Q: The target is bacterial small ribosomal subunit protein bS20: MANIKSAKKRAEIAERNRQRNVAIKSSVKTAIRKVLETVKENNTEKLVAALNKAYSVIDKAVIKGVLHRNTGARKKSRLTRHVNKQEVPATE

The starting nanobody, numbered sequentially along its chain, is: DVQLVESGGGLVQAGGSLRLSCAASGFTISDAVMYWGRQAPGKGREWVSGIGKEPDIIAYASSVKGRFTISRDNAKNTLYLQMNNLKPEDTALYYCAKLEEDPDDDDVDNLTFYWGQGTQVTVSS

The predicted pose of the binder on its target:
Amino acid sequence: MANIKSAKKRAEIAERNRQRNVAIKSSVKTAIRKVLETVKENNTEKLVAALNKAYSVIDKAVIKGVLHRNTGARKKSRLTRHVNKQEVPATE
Amino acid sequence: DVQLVESGGGLVQAGGSLRLSCAASGFTISDAVMYWGRQAPGKGREWVSGIGKEPDIIAYASSVKGRFTISRDNAKNTLYLQMNNLKPEDTALYYCAKLEEDPDDDDVDNLTFYWGQGTQVTVSS
């Protein structure tokens, strides 16, 4: 059986992992929001950069085990389809 | 040392086609966010198209959508811009650019780039 010291260490590790996972999930949400905001700005260079960053953040979340790979793939696909419905203006 | 060398420009009649190339050295093109831009005489720079690290991250300015296609060949470390149905308004110096990424910076509101020297495209009526 685990002693009191071992149980305390396991609880500390679990809390650290929970906080890390919340931060990673928040980063995913923020990156997606930035893409959606950038679509409204009709700015080609910012849009490609923002979408590329969102893919990177989602992929990192999958690597860290915060998102299942199927969830990550779905988020990227849905985001990209949404962006593709919006046209970038000719000049801005 | 990042280096971008554009080629493939020239004189073409309206309605014609050209394919621009951008040979990249000093980095692997598939690991970079890449763009085509252009500058007509007496005008500011205009971003034409961009491509991200993943193959489905592509965007175009509305003025060229449906006529221009950005692509890259990772084996040749080369970026392309296929330009169809060219118009006199497309006359410009065309250049490729590599986004200068900061892995610790999530902000896309202040972007900087490495630039090529450009290749001239002239479309006559």

A: All structures and binding effects here come from computational prediction, not laboratory measurement.

Q: Tell me if I to G at binder position 57 compromises binding.

A: Yes, predicted binding is severely compromised. I57, in CDR2, rests against target L51, N52 and Y55. With glycine, the binder cannot be placed reliably. Losing the hydrophobic side chain probably empties that contact and may loosen the loop.

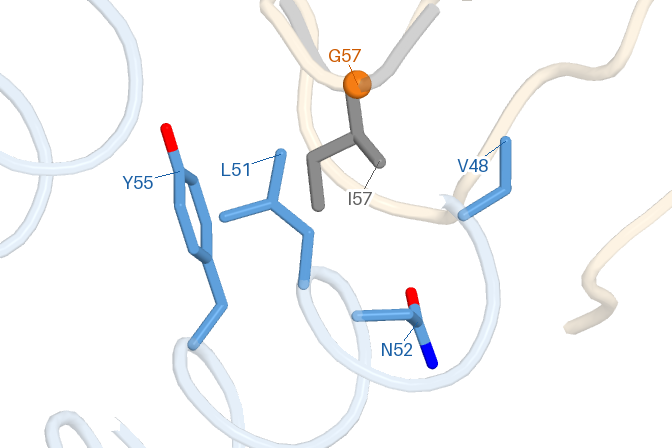
I to G at position 57 is overlaid on the earlier pose near target V48, L51, N52 and Y55, with the old residue gray, the new orange and the target blue. Only one of the repeated predictions is pictured each time, with dashes for its possible hydrogen bonds; some don't hold up in repeat predictions, and the text doesn't count them.

Q: Should I prioritize K to Q at position 53 when choosing which binders to make?

A: No, deprioritize it; predicted binding falls sharply. Binder K53, in CDR2, touches target N52 and hydrogen-bonds to it through its own backbone. Glutamine could supply the same backbone bond, yet no dependable pose emerges, so the contacts leave the loss unexplained.

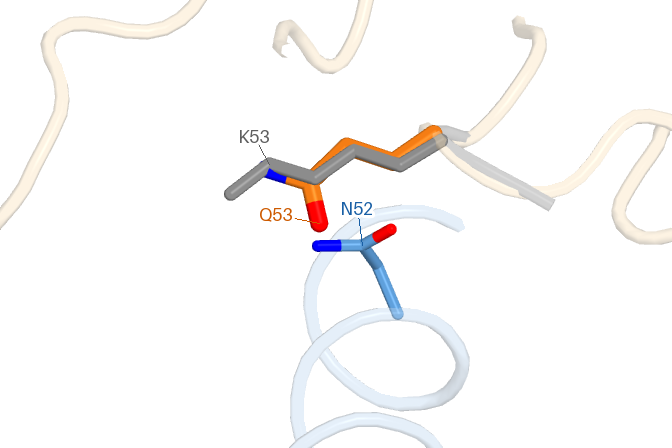
K to Q at position 53 is overlaid on the earlier pose beside target N52.

Q: Does P to D at position 103 favour binding or disfavour it?

A: Neither, the prediction suggests. This CDR3 proline only grazes target K53, and aspartate finds no consistent partner, so there seems little to lose or gain. The starting design remains the baseline.

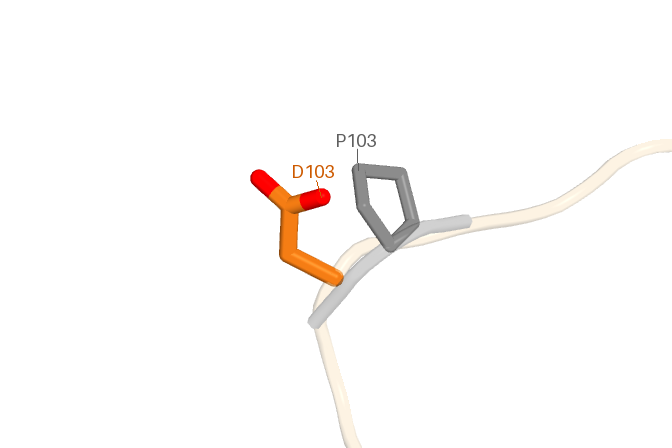
P to D at position 103 is shown, with no target residue near enough to draw.

Q: Is I to V at position 57 an upgrade?

A: Yes, a predicted upgrade, and it becomes the baseline. Valine keeps the contacts with target L51, N52 and Y55. Binder A59 now meets target L47, binder V108 meets target K46, and binder D109 is no longer near the like charge of target E41. Trimming one carbon may let the surfaces settle together while preserving hydrophobic contact.

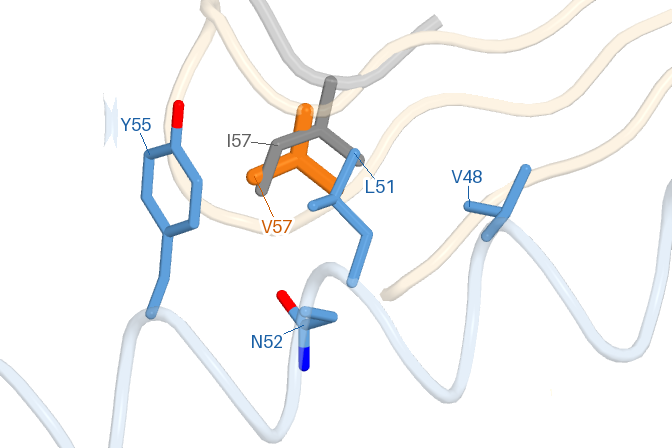
I to V at position 57 is shown with target V48, L51, N52 and Y55.

Q: Tell me if D to E at position 56, together with D to Y at position 106, compromises binding.

A: It doesn't; the pair strengthens predicted binding, and both edits enter the baseline. In CDR2, either acid at 56 lies against target Y55. In CDR3, D106 has no stable contact in the previous baseline, whereas tyrosine reaches target T30, A31, K34 and K53 and hydrogen-bonds to the backbone of target S27. Binder A59 loses its contact with target L47, and binder D109 again nears target E41. The ring's added surface may help, but neither edit can be credited alone.

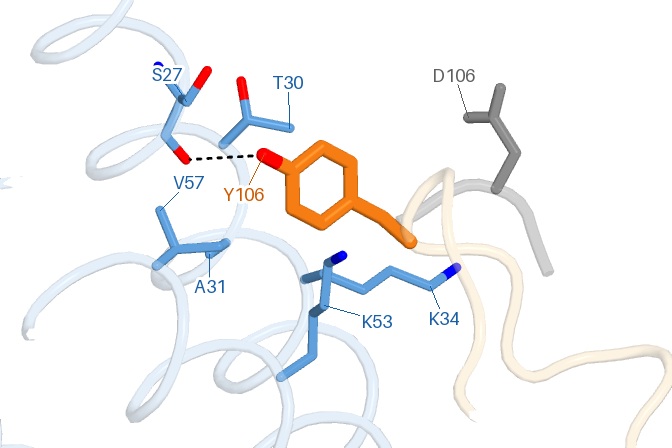
D to Y at position 106 is shown near target S27, T30, A31, K34 and K53, with the old binder overlaid on the new pose.

Q: Should I prioritize V to I at position 33?

A: No particular reason; predicted binding is about unchanged. Both residues at this CDR1 position touch target N52, and the extra carbon finds no new partner. The baseline keeps valine.

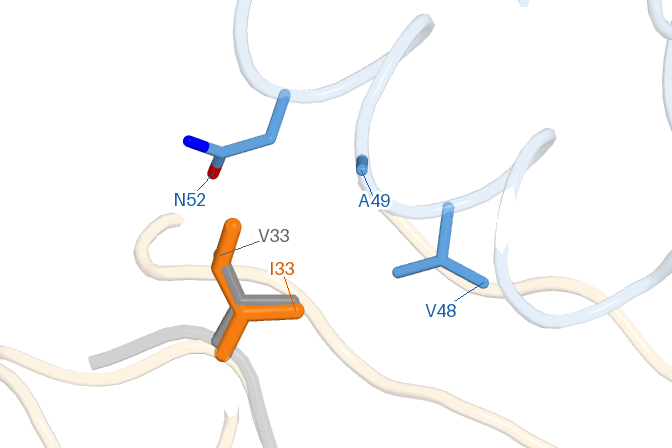
V to I at position 33 appears beside target V48, A49 and N52.

Q: Does F to R at position 113 favour binding or disfavour it?

A: It strongly disfavours it in the prediction. F113, in CDR3, lies against target E45, and arginine forms a salt bridge there instead. But binder L111 loses contact with target E45 and A49, and binder Y106 loses its bond to target S27. The charge pair apparently cannot replace the ring and the packing around it.

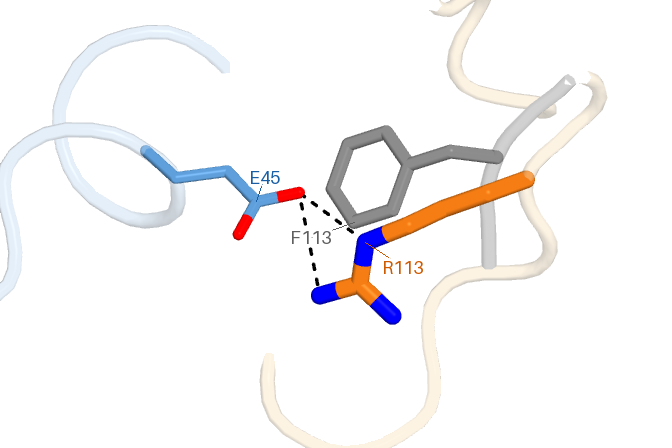
F to R at position 113 appears beside target E45.

Q: Is G to N at position 52, combined with Y to L at position 106, an upgrade?

A: No, a large predicted downgrade, with no trustworthy pose. In the baseline, CDR2's G52 skims target V48 and N52, while binder Y106 makes its broad contact and hydrogen bond. Crowding at 52 or losing the ring could be responsible; this design cannot separate them.

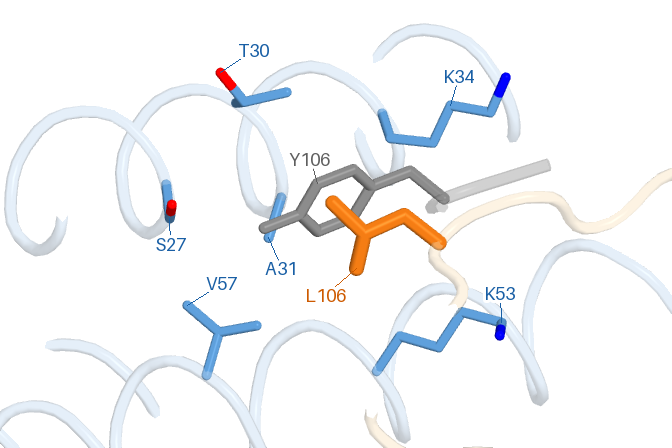
Y to L at position 106 is shown with target S27, T30, A31, K34 and K53.

Q: Tell me if Y to L at position 106 alone compromises binding.

A: No, predicted binding is essentially intact. Leucine trades tyrosine's contacts for one with target A49. Meanwhile, binder D104 hydrogen-bonds to target S56, and target K34 gains packing from binder V108 and a salt bridge from binder D109. CDR3 seems able to compensate, which points to asparagine at 52, alone or in combination, as the pair's problem. The baseline keeps tyrosine.

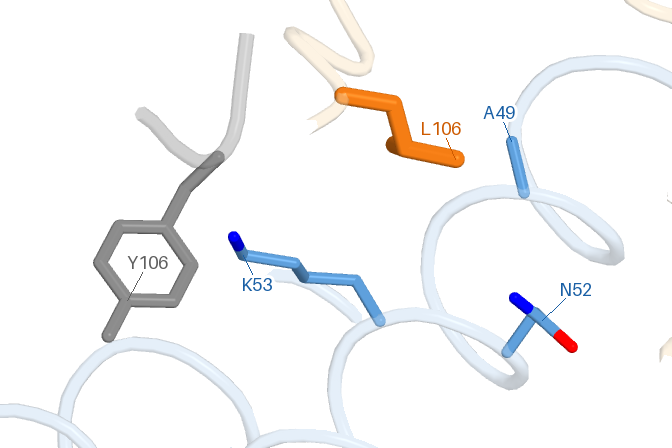
Y to L at position 106 is shown near target A49, N52 and K53, with the old binder overlaid on the new pose.

Q: Should I prioritize Y to E at position 35?

A: No, deprioritize it; expected binding drops steeply and the pose becomes uncertain. Y35, in CDR1, presses on target E45 and V48 and hydrogen-bonds to the E45 backbone. Glutamate removes the ring and its hydroxyl donor, and would probably be repelled by that target acid.

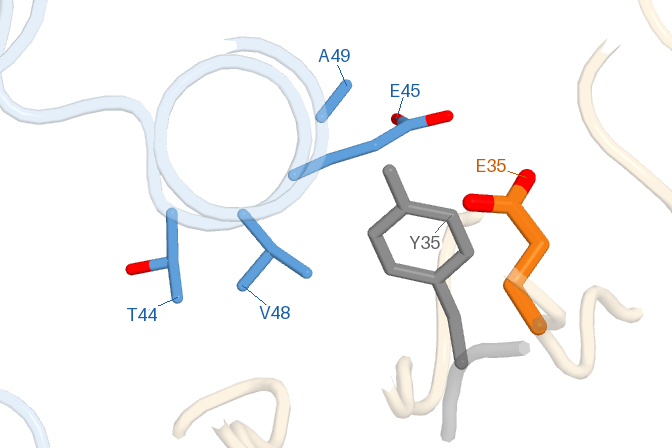
Y to E at position 35 appears among target T44, E45, V48 and A49.

Q: Does D to E at position 104 favour binding or disfavour it?

A: Neither, it seems from the model. D104, in CDR3, brushes target K53, while E104 hydrogen-bonds to it through the binder backbone. That bond does not use the longer side chain and brings no evident benefit, so the baseline stands.

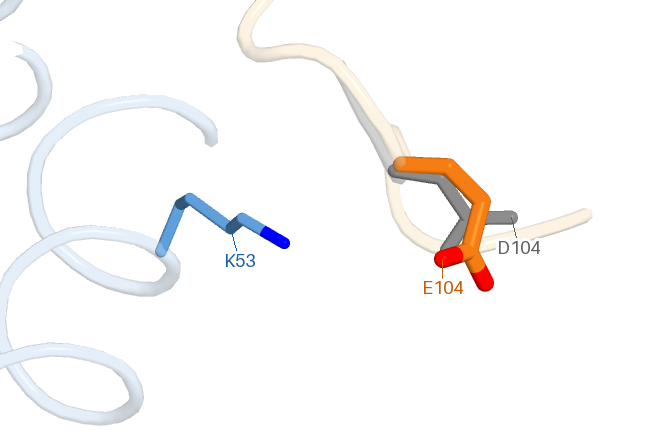
D to E at position 104 appears beside target K53.

Q: Is Y to S at position 106 an upgrade?

A: No, more of a predicted sidegrade, so tyrosine stays. Serine retains only the contact with target K34, while binder D109 is no longer close to target E41. With both leucine and serine tolerated, tyrosine's extensive contacts look dispensable.

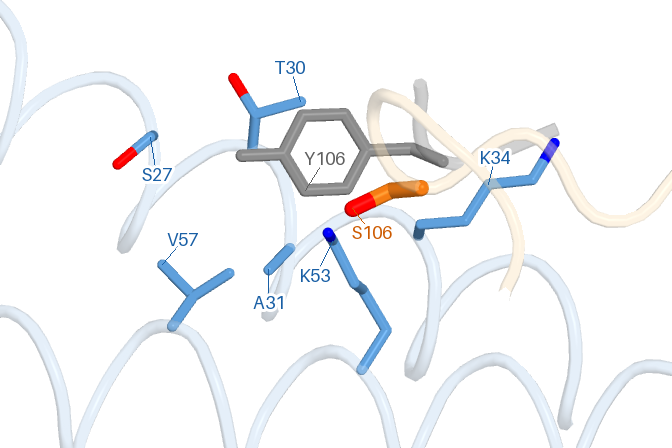
Y to S at position 106 is shown with target S27, T30, A31, K34 and K53.

Q: Tell me if V to Y at position 57 compromises binding.

A: Yes, modelled binding is badly compromised. Valine touches target L51, N52 and Y55; tyrosine touches V48 and L51 instead. Binder E54 also loses its contact with target Y55 and its salt bridge to target K76, and gains elsewhere with target N52 and K34 do not compensate. The ring is probably too bulky to sit where valine does.

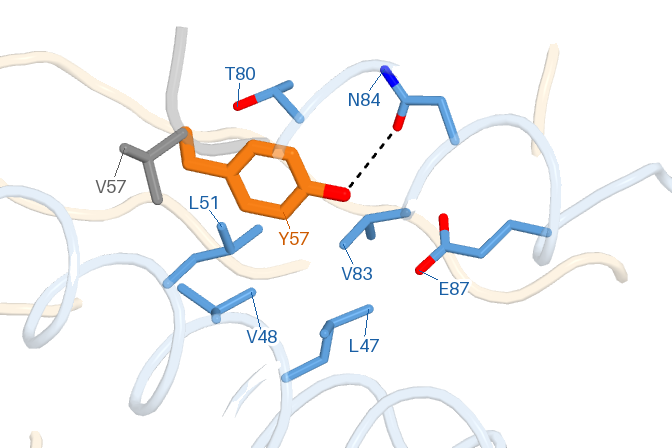
V to Y at position 57 is shown with target L47, V48, L51, T80, V83, N84 and E87.

Q: Should I prioritize A to M at position 59?

A: No, deprioritize it; predicted binding falls. This CDR2 alanine sits lightly against target T44, L47, V48 and N84. Methionine makes fuller contact with target L47, V48 and V83, but binder E56 loses target Y55. Although the neighbours are hydrophobic, a longer side chain may push the loop out of place.

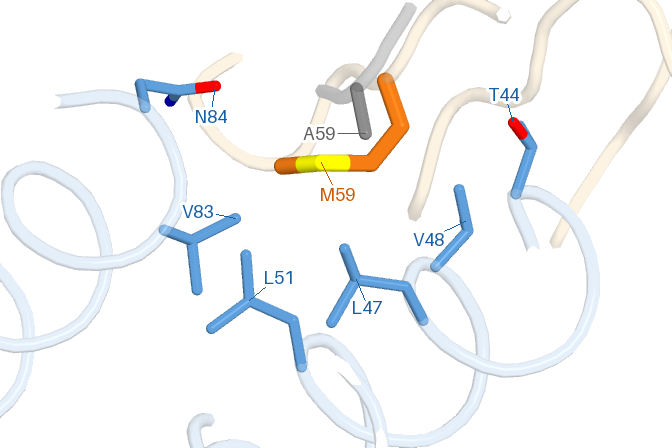
A to M at position 59 appears among target T44, L47, V48, L51, V83 and N84.

Q: Does G to L at position 52 favour binding or disfavour it?

A: It is predicted to disfavour it heavily. Where glycine makes only glancing contact, leucine meets target L51, N52 and Y55. Other contacts appear too, but binder K53 loses its backbone bond to target N52, and binder E54 leaves target Y55. Together with the asparagine design, this suggests that CDR2 needs glycine's small size or backbone freedom here.

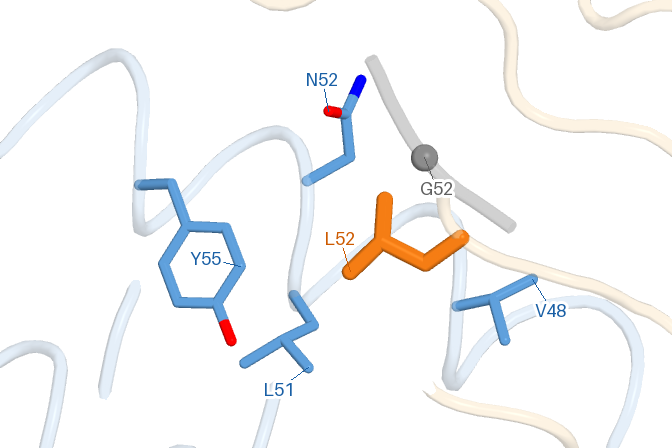
G to L at position 52 is shown with target V48, L51, N52 and Y55.

Q: Is V to S at position 33, together with V to M at position 57, an upgrade?

A: No, a major predicted downgrade, leaving the binder without a credible placement. Both baseline valines touch target N52, and V57 also meets target L51 and Y55. Serine offers less nonpolar surface and methionine may be too long, but their effects cannot be separated.

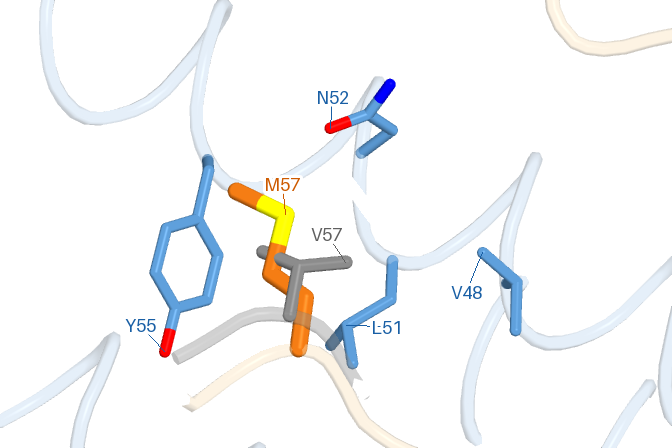
V to M at position 57 appears beside target V48, L51, N52 and Y55.

Q: Tell me if E to S at position 54 compromises binding.

A: It doesn't; it strengthens predicted binding and joins the baseline. In CDR2, E54 touches target Y55 and pairs with target K76, but lies near the negative charge of target D59. Serine keeps the Y55 contact and drops both charge interactions. CDR3 also changes: binder P103 makes a backbone hydrogen bond to target N52, binder D104 touches and hydrogen-bonds to target S56, and binder Y106 leaves target S27, T30 and A31. Relief of repulsion, this rearrangement or both may explain the gain.

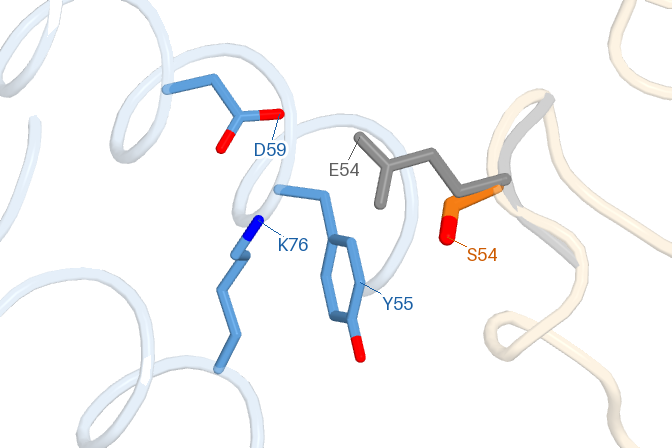
E to S at position 54 is shown with target Y55, D59 and K76.

Q: Which design is best overall?

A: The one carrying E to S at position 54, D to E at position 56, I to V at position 57 and D to Y at position 106. It is predicted to bind far better than the start, with a confidently modelled interface.

Its sequence is: DVQLVESGGGLVQAGGSLRLSCAASGFTISDAVMYWGRQAPGKGREWVSGIGKSPEVIAYASSVKGRFTISRDNAKNTLYLQMNNLKPEDTALYYCAKLEEDPDDYDVDNLTFYWGQGTQVTVSS

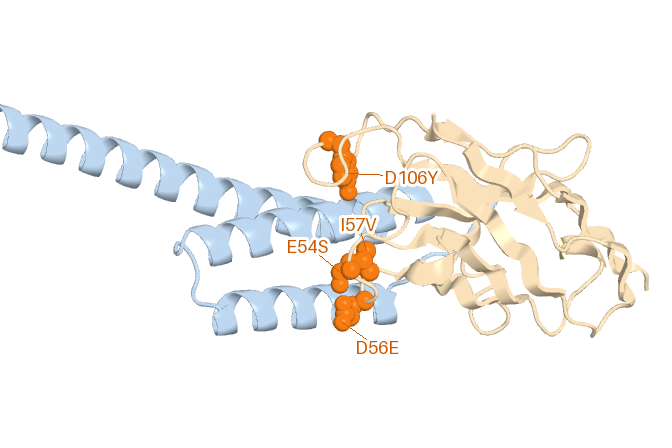
The final complex shows the target in pale blue, the binder in pale orange and the side chains changed from the start as orange spheres.

Q: What does this target want from a binder?

A: The predictions favour a close fit along the target's helical stretch from E45 to S56. Binder aromatics Y35, framework W47 and F113 surround target E45, with the first two supplying hydrogen bonds. Around target L51, N52 and Y55, the preference is for a compact CDR2: glycine at 52, lysine at 53, small neutral serine at 54, valine at 57 and alanine nearby at 59. Binder V33 and E56 add packing.

In CDR3, hydrophobic V108 and L111 lie against the target, and binder D109 pairs with target K34 and K46, though no edit tests these three positions. Binder positions 103, 104 and 106 appear more forgiving.

The predictions argue against swapping the rings at 35 and 113 for charged residues, glutamine at 53, added bulk at 52 or 59, and either stripping or greatly enlarging the side chain at 57. A new contact seems worth little when it displaces the existing fit along the helix.